# Side-chain swaps in an antibody against inorganic diphosphatase

The target is inorganic diphosphatase from Thermoprotei: MYLIPRKLKDLGAGTRVPNYIFVIIEVSAGSDVEYIYDEDLDLIVVNKVLRPPLRYSFNRGFIPGTRDVNGELLRSIVLSEHSFEPGSLVESKPLGVLNIQTKDLSIEEVVSVPHERIDPVYGRYKDINDLSKDLIHKITDFINRYYGEQRSVGDEIMINWRTSEYAKEKILESVKRASLERRS

The starting antibody Fv, numbered sequentially along its heavy (H:) and light (L:) chains, is: VH: EVKLVESGGGLVQPGGSRKLSCAASGFLFDYFRMAWVRQAPGKGPEWVAFIRAREGRTYYADTVTGRFTISRENAKNTLYLEMSSLRSEDTAMYYCARIPHNPSIYNALDYWGQGTSVTVSS VL: DVVMTQTPLSLPVSLGDQASISCRSSQSLLDYYGDNDLHWYLQKPGQSPKLLIYKVSNRASGVPDRFSGSGSGTDFTLKISRVEAEDLGVYFCSQTAHKPYTFGGGTKLEIK

Predicted starting complex, target first:
């Protein structure tokens, strides 16, 4: 019996979870196009084109083998000197969680860096608290513009950062949720 | 304020096709799962289809599988329902509804549009 | 499919009365996390449904505290402590514990 090739979502979250995770890249740093993984098609597809001059200031992808509380694949920002192509698998280290809140929305995305072998500069960070103020401001500025652009109402957003221990717990919960979803 | 406005309904013959639209505003549309729910006269609502946030993973009621397609255009904040091979039992008011992003309210429908009527009659 | 049975089908009341509406499911609505995935909606005349109560007992935003929900497993109740004119309409229970998700047939709250 041949095994049918597994979809990207089913590749698993890594061999050393939660200290290292797999991230499959959806959006390259510098892109003005937002791509997203379509689970039914098993393809990374165009979701939208960002309004000029906004461009992603970081790589972004999903962690295969995970499910968040909304039934979506858990997403991760990947901070690096490099821009990774959509569809690339990057073994990464979780540094924390970016929390974006409005009155009716709470978005949490893992913030990670590539394994030290891939990016020796960013790979030395161990926690969100190790990031420079300049890098935090760069990410925050993108987030404020991204959500400000998309909102039709001037709701204020709040940006909170969580530690690497919080990120590791969220990853473990999301892997467990994905496993239970497969059995049911 | 959250607002959902359906359009595209009307009278259609059996076997015909129709495409419904739902214009969304007042929230970050990309992050919310969305649904179509229909209500035949004098009856309770019926889930027709729902679609995950940001990508196209979808679910359909057995009664419409293979005939209806839910889709979304996040750049336009618009939800769609393409209906084909329409039958008299598809006659209903069709509502666009939002599924909250809050994990405490999983799969409830916290906002509904005003509806658009579809009548399938020969 | 999970069948949701509401009683009564019609509930005539006087303003200021307490009202009680029953919803029974053909299967337990207890989910993996220990919550009962039972919700209540109000559809006022000529309007679309509006979320009233989620997960048995939690009031949606803007819903007055005269609305309360209770129950577990297969038996659920919506209570209105003092009915006001704005409460009139059709109440639907809904389950999201089992696919396909289903609604009850409705209970019409109306003036005697």

Every structure and outcome here is computed, with no experimental confirmation.

## Trial 1

Is swapping H:proline 103 to glycine and L:tyrosine 33 to isoleucine predicted to enhance affinity, reduce it, or neither?

Enhance it, so this becomes the incumbent. Position H:103 loosens against the target's Val69, and L:33 loses its hydrogen bond to the target's Arg177. These losses do not explain the gain.

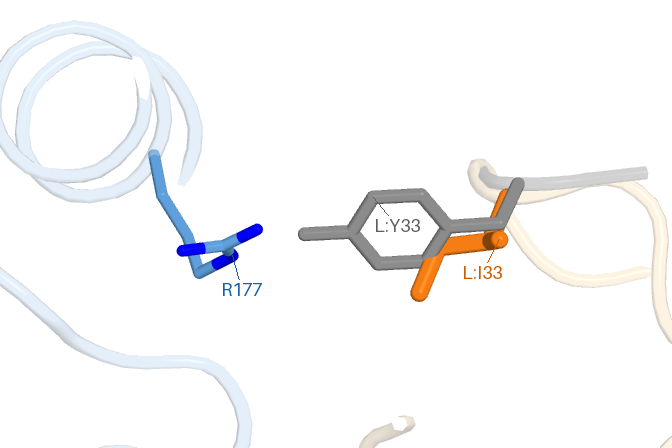
L:Tyrosine 33 to isoleucine near Arg177, with the old side chain gray, the new orange and the target blue. Dashes in these pictures mark polar contacts in a single prediction; only those that persist from model to model count as bonds in the text.

## Trial 2

Is H:arginine 52 to alanine predicted to help, hurt, or do neither?

It helps and is kept. The arginine only grazed target Glu72, and alanine makes no lasting contact. H:Arg57 gains a hydrogen bond to the target's Gly71 backbone, suggesting that the smaller residue makes room.

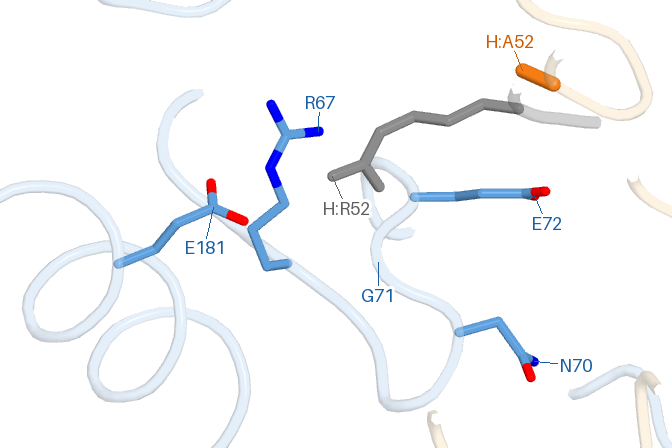
H:Arginine 52 to alanine near target Asn70, Gly71 and Glu72.

## Trial 3

Is the predicted effect of H:leucine 28 to alanine, H:asparagine 102 to glutamine and H:isoleucine 105 to arginine positive, negative, or null?

Strongly negative, with no reliable complex modelled. H:Leu28 rested against target Leu105, Tyr147 and Gln150, and H:Ile105 against Val69. Losing greasy contacts may be responsible, though no swap is isolated.

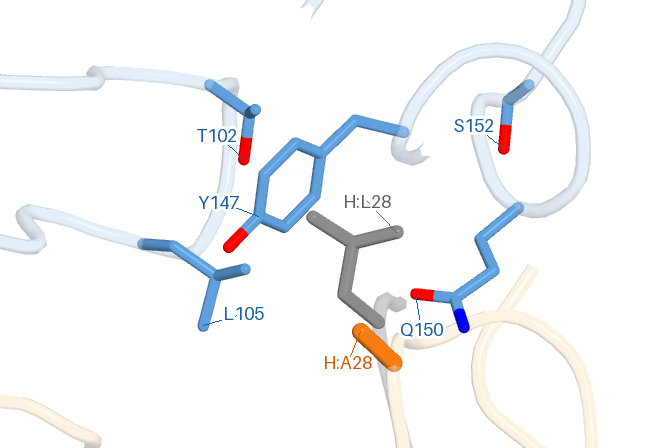
H:Leucine 28 to alanine near target Leu105, Tyr147 and Gln150.

## Trial 4

Would H:alanine 52 to arginine and H:asparagine 102 to lysine hurt the predicted grip?

Yes, they would weaken it. H:Lys102 sits closer against target Asp104 and Ser106, but H:Arg52 takes over the Gly71 bond from H:Arg57. Given trial 2, the restored arginine is the likelier cause.

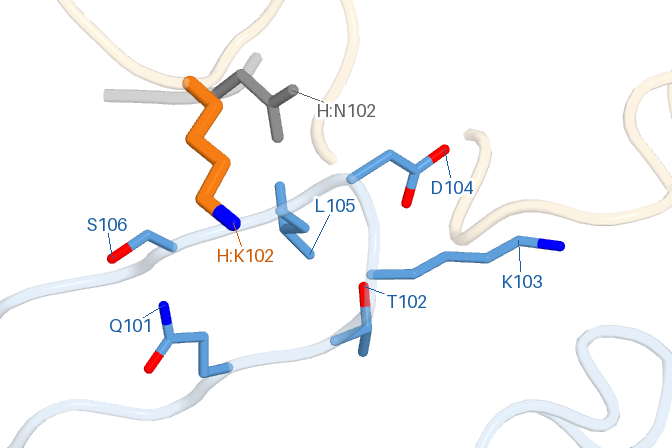
H:Asparagine 102 to lysine near target Asp104 and Ser106.

## Trial 5

Could you tell me whether H:phenylalanine 27 to isoleucine, H:aspartate 30 to asparagine, H:arginine 33 to proline and H:glycine 103 to arginine improve predicted affinity?

No, it drops sharply, and the binder's placement becomes uncertain. H:Asp30 formed a salt bridge with target Lys48, and the H:Phe27 backbone bonded to Ser152. Proline might distort this first heavy loop, but the cause is unresolved.

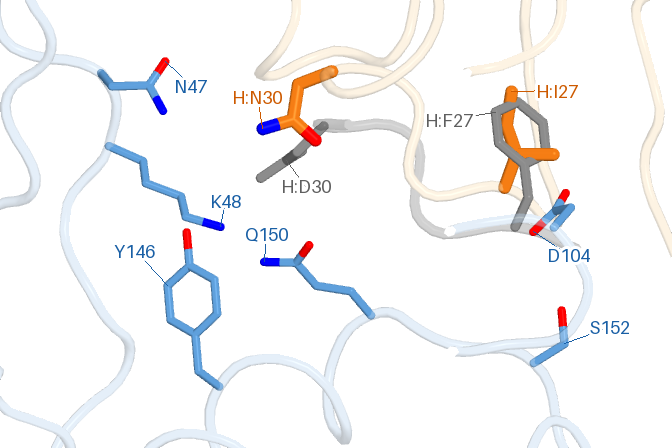
H:Aspartate 30 to asparagine and H:phenylalanine 27 to isoleucine near target Lys48 and Ser152.

## Trial 6

How would you classify the predicted effect of H:glycine 26 to proline, H:aspartate 30 to serine and H:asparagine 102 to glycine?

Roughly neutral, so the incumbent stays. H:Pro26 still brushes target Ser152. H:Ser30 gives up both the Lys48 salt bridge and a repulsion from Glu34, while the H:Gly102 backbone bonds to Asn70. Gains and losses may cancel.

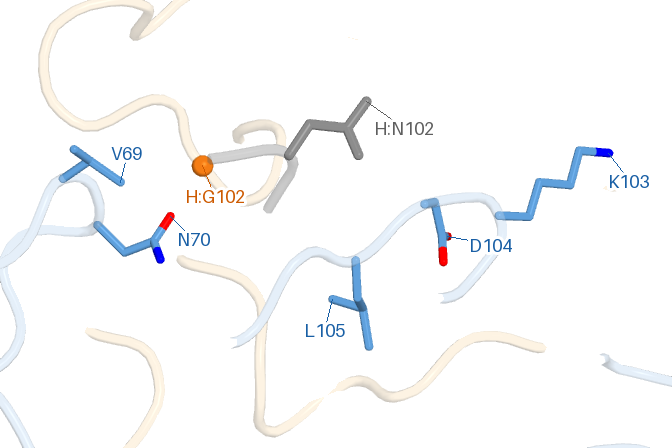
H:Asparagine 102 to glycine near target Asn70 and Asp104.

## Trial 7

Should we expect H:threonine 58 to asparagine and H:asparagine 102 to serine to help or hurt?

They hurt badly, leaving no trustworthy binding position. H:Thr58 bonded to target Asp40 through its backbone, and H:Asn102 only skimmed Asp104 and Ser106. These contacts do not explain so large a fall.

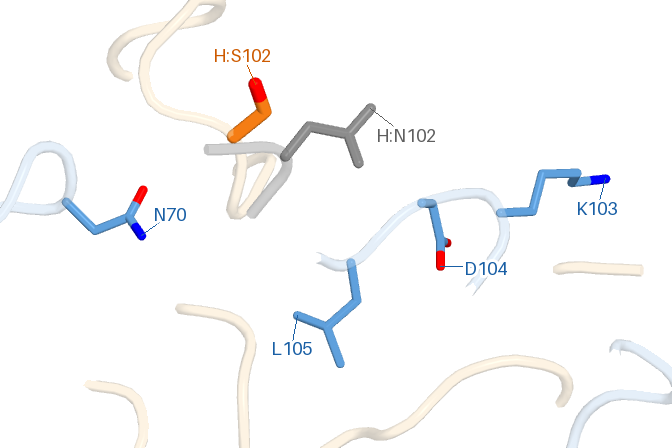
H:Asparagine 102 to serine near target Asn70 and Asp104.

## Trial 8

What is the predicted effect of H:histidine 101 to serine and H:glycine 103 to valine?

Negative. The histidine hydrogen-bonded to target Asn70 and lay against Leu105 and Ile107, whereas serine makes only glancing contacts. H:Val103, like glycine, hardly reaches Val69 and Ser106. Plausibly, nothing makes up for the histidine's lost contacts.

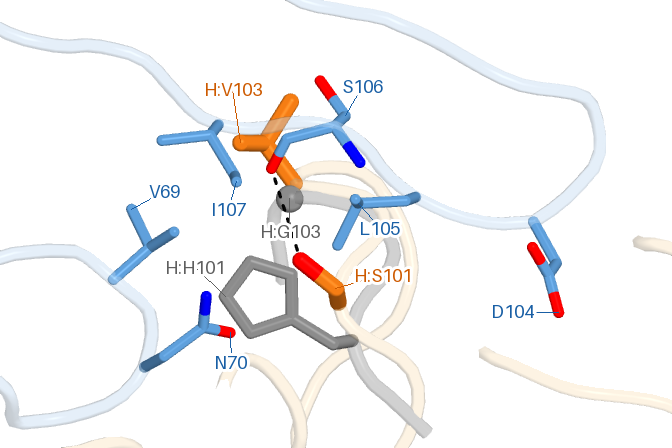
H:Histidine 101 to serine and H:glycine 103 to valine near target Val69, Asn70 and Leu105.

## Trial 9

Would H:leucine 28 to isoleucine, H:arginine 54 to aspartate and H:arginine 57 to tyrosine weaken predicted binding?

Yes, severely, and no dependable complex emerges. H:Arg54 paired with target Glu34, and H:Arg57 with Glu39. Removing both positive charges and adding a negative one probably suits this acidic patch poorly, though branching at H:28 may also contribute.

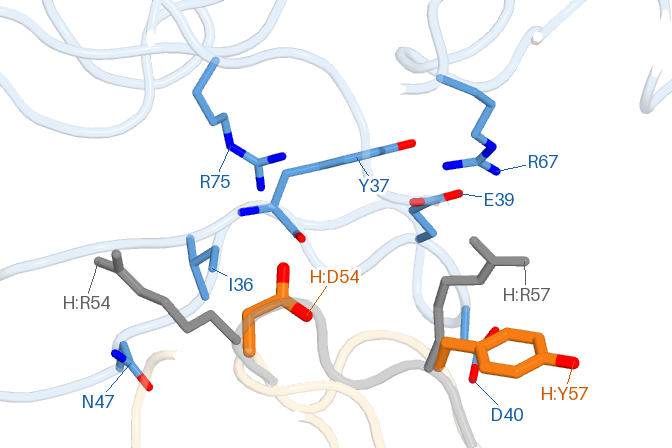
H:Arginine 57 to tyrosine and H:arginine 54 to aspartate, laid onto the earlier design's pose near target Ile36 and Glu39.

## Trial 10

Might I ask whether H:leucine 28 to methionine, H:aspartate 30 to glutamate and L:isoleucine 33 to phenylalanine improve predicted affinity?

Yes, and all three are kept. H:Met28 retains leucine's contacts and adds target Arg151, while H:Glu30 preserves the Lys48 bridge. L:Phe33 lies against the target's helical Glu173 and Arg177, where isoleucine made no lasting contact. Longer reach may explain the shared gain.

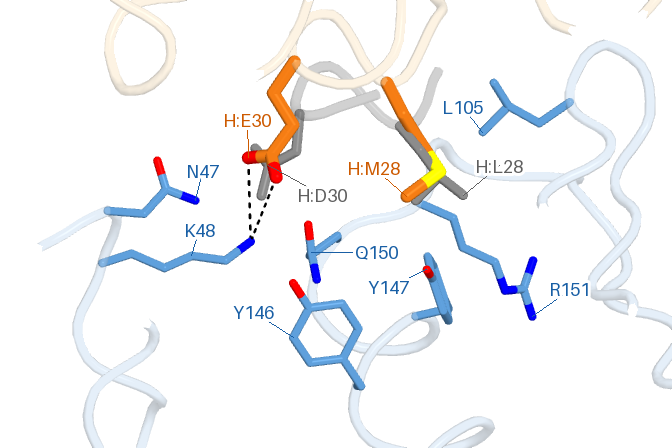
H:Leucine 28 to methionine and H:aspartate 30 to glutamate near target Lys48, Tyr147 and Arg151.

## Trial 11

Are H:phenylalanine 27 to aspartate, H:glutamate 30 to glutamine, H:tyrosine 31 to alanine and H:arginine 33 to glutamine predicted to enhance or reduce affinity?

They greatly reduce it, and the binder finds no convincing position. H:Tyr31 covered target Leu105, Ile107 and Tyr147, H:Glu30 paired with Lys48, and H:Arg33 bonded to the Asn70 backbone. Removing two rings and two charges probably strips too much from one loop.

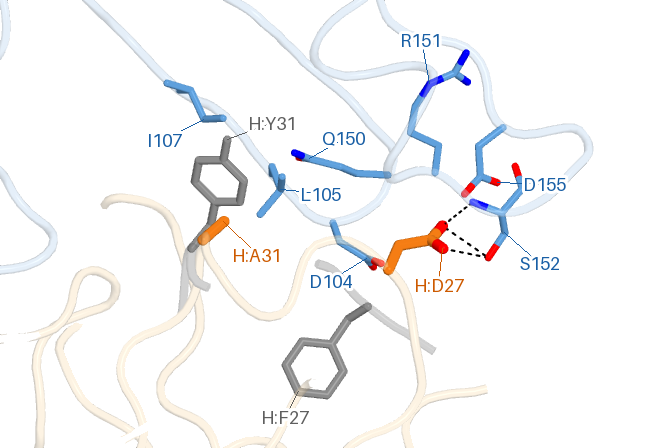
H:Tyrosine 31 to alanine and H:phenylalanine 27 to aspartate near target Asp104, Leu105 and Ile107.

## Trial 12

How would you rate H:tyrosine 31 to phenylalanine, H:histidine 101 to glycine, H:asparagine 102 to lysine and L:tyrosine 32 to aspartate?

They are predicted to help and join the incumbent. H:Phe31 keeps tyrosine's contacts and adds target Tyr146 and Gln150. H:Gly101 sheds histidine's contacts but bonds backbone to backbone with Ser106. H:Lys102 bonds to the Thr102 and Lys103 backbones, where asparagine merely brushed Ser106. L:Asp32 keeps Leu180 but loses Lys176. The new bonds may supply the compensation missing in trial 8.

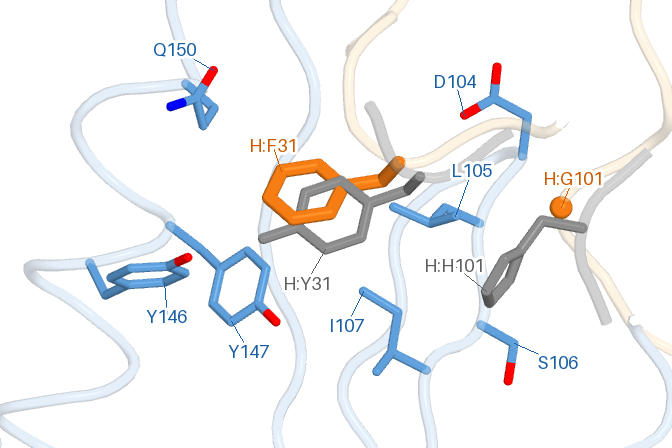
H:Tyrosine 31 to phenylalanine and H:histidine 101 to glycine near target Ser106, Tyr146 and Tyr147.

## Trial 13

Is the predicted effect of H:glutamate 55 to isoleucine and L:asparagine 36 to threonine positive, negative, or null?

Positive, and both are kept. Glutamate only grazed target Ile36 and Asn47, whereas H:Ile55 nestles against these, Asp38 and Val45. An uncharged side chain likely suits this greasy spot beside an acid. Neither residue at L:36 makes lasting target contact.

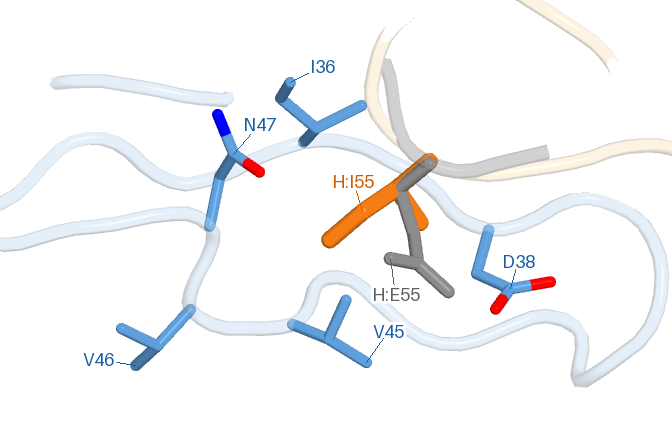
H:Glutamate 55 to isoleucine near target Ile36, Asp38, Val45 and Asn47.

## Trial 14

Would H:phenylalanine 32 to lysine, H:arginine 33 to asparagine, H:tyrosine 106 to methionine and L:phenylalanine 33 to tyrosine hurt the predicted grip?

Yes, greatly. H:Lys32 bonds to the target's Asp104 backbone but loses Leu105, H:Asn33 loses the Asn70 bonds, and L:Tyr33 keeps only Arg177 of its helix contacts. New contacts from H:Met106 to Val69 and Asn70 apparently cannot compensate.

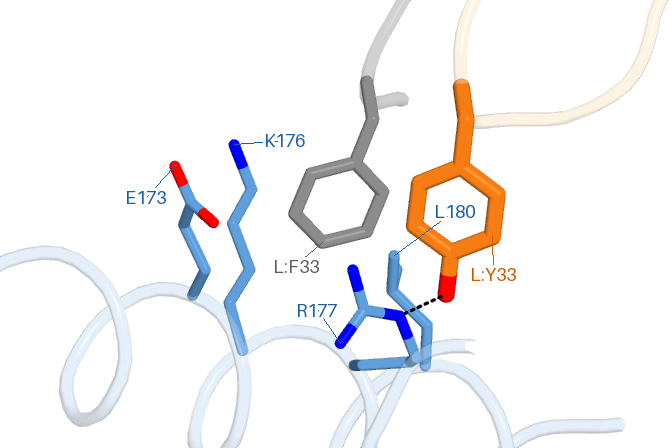
L:Phenylalanine 33 to tyrosine near target Glu173, Lys176, Arg177 and Leu180.

## What does this target want?

The best design comes from trial 13 and is predicted to bind far better than the start: VH: EVKLVESGGGLVQPGGSRKLSCAASGFMFEFFRMAWVRQAPGKGPEWVAFIAARIGRTYYADTVTGRFTISRENAKNTLYLEMSSLRSEDTAMYYCARIPGKGSIYNALDYWGQGTSVTVSS VL: DVVMTQTPLSLPVSLGDQASISCRSSQSLLDDFGDTDLHWYLQKPGQSPKLLIYKVSNRASGVPDRFSGSGSGTDFTLKISRVEAEDLGVYFCSQTAHKPYTFGGGTKLEIK

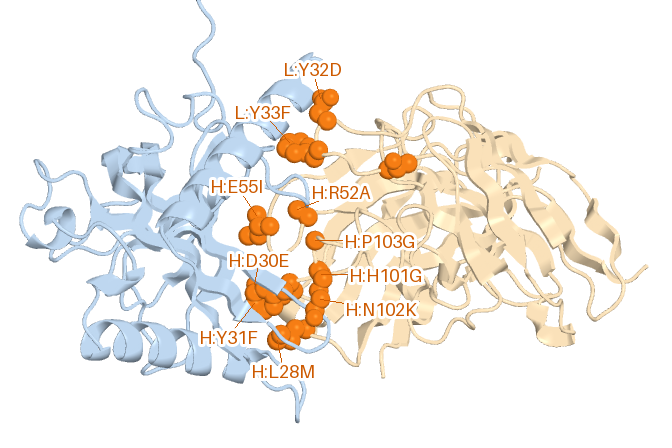
The final complex, with the target pale blue, the binder pale orange and changed side chains as orange spheres.

The predictions favor aromatic rings at H:31 and H:32 over target Leu105, methionine at H:28 beside Gln150 and Arg151, isoleucine at H:55 against Ile36 and Val45, and phenylalanine at L:33 along the Glu173 to Leu180 helix.

Around these, they favor arginines at H:33, H:54, H:57 and H:98, facing target Asn70, Glu34, Glu181 and Asp104 respectively. An acid at H:30 pairs with Lys48, while H:Gly101 and H:Lys102 bond to the target's backbone.

They disfavor arginine at H:52 and combinations that strip the first heavy loop's hydrophobic side chains or the interface arginines. Only the H:52 swap is tested alone, so the other preferences remain inferences.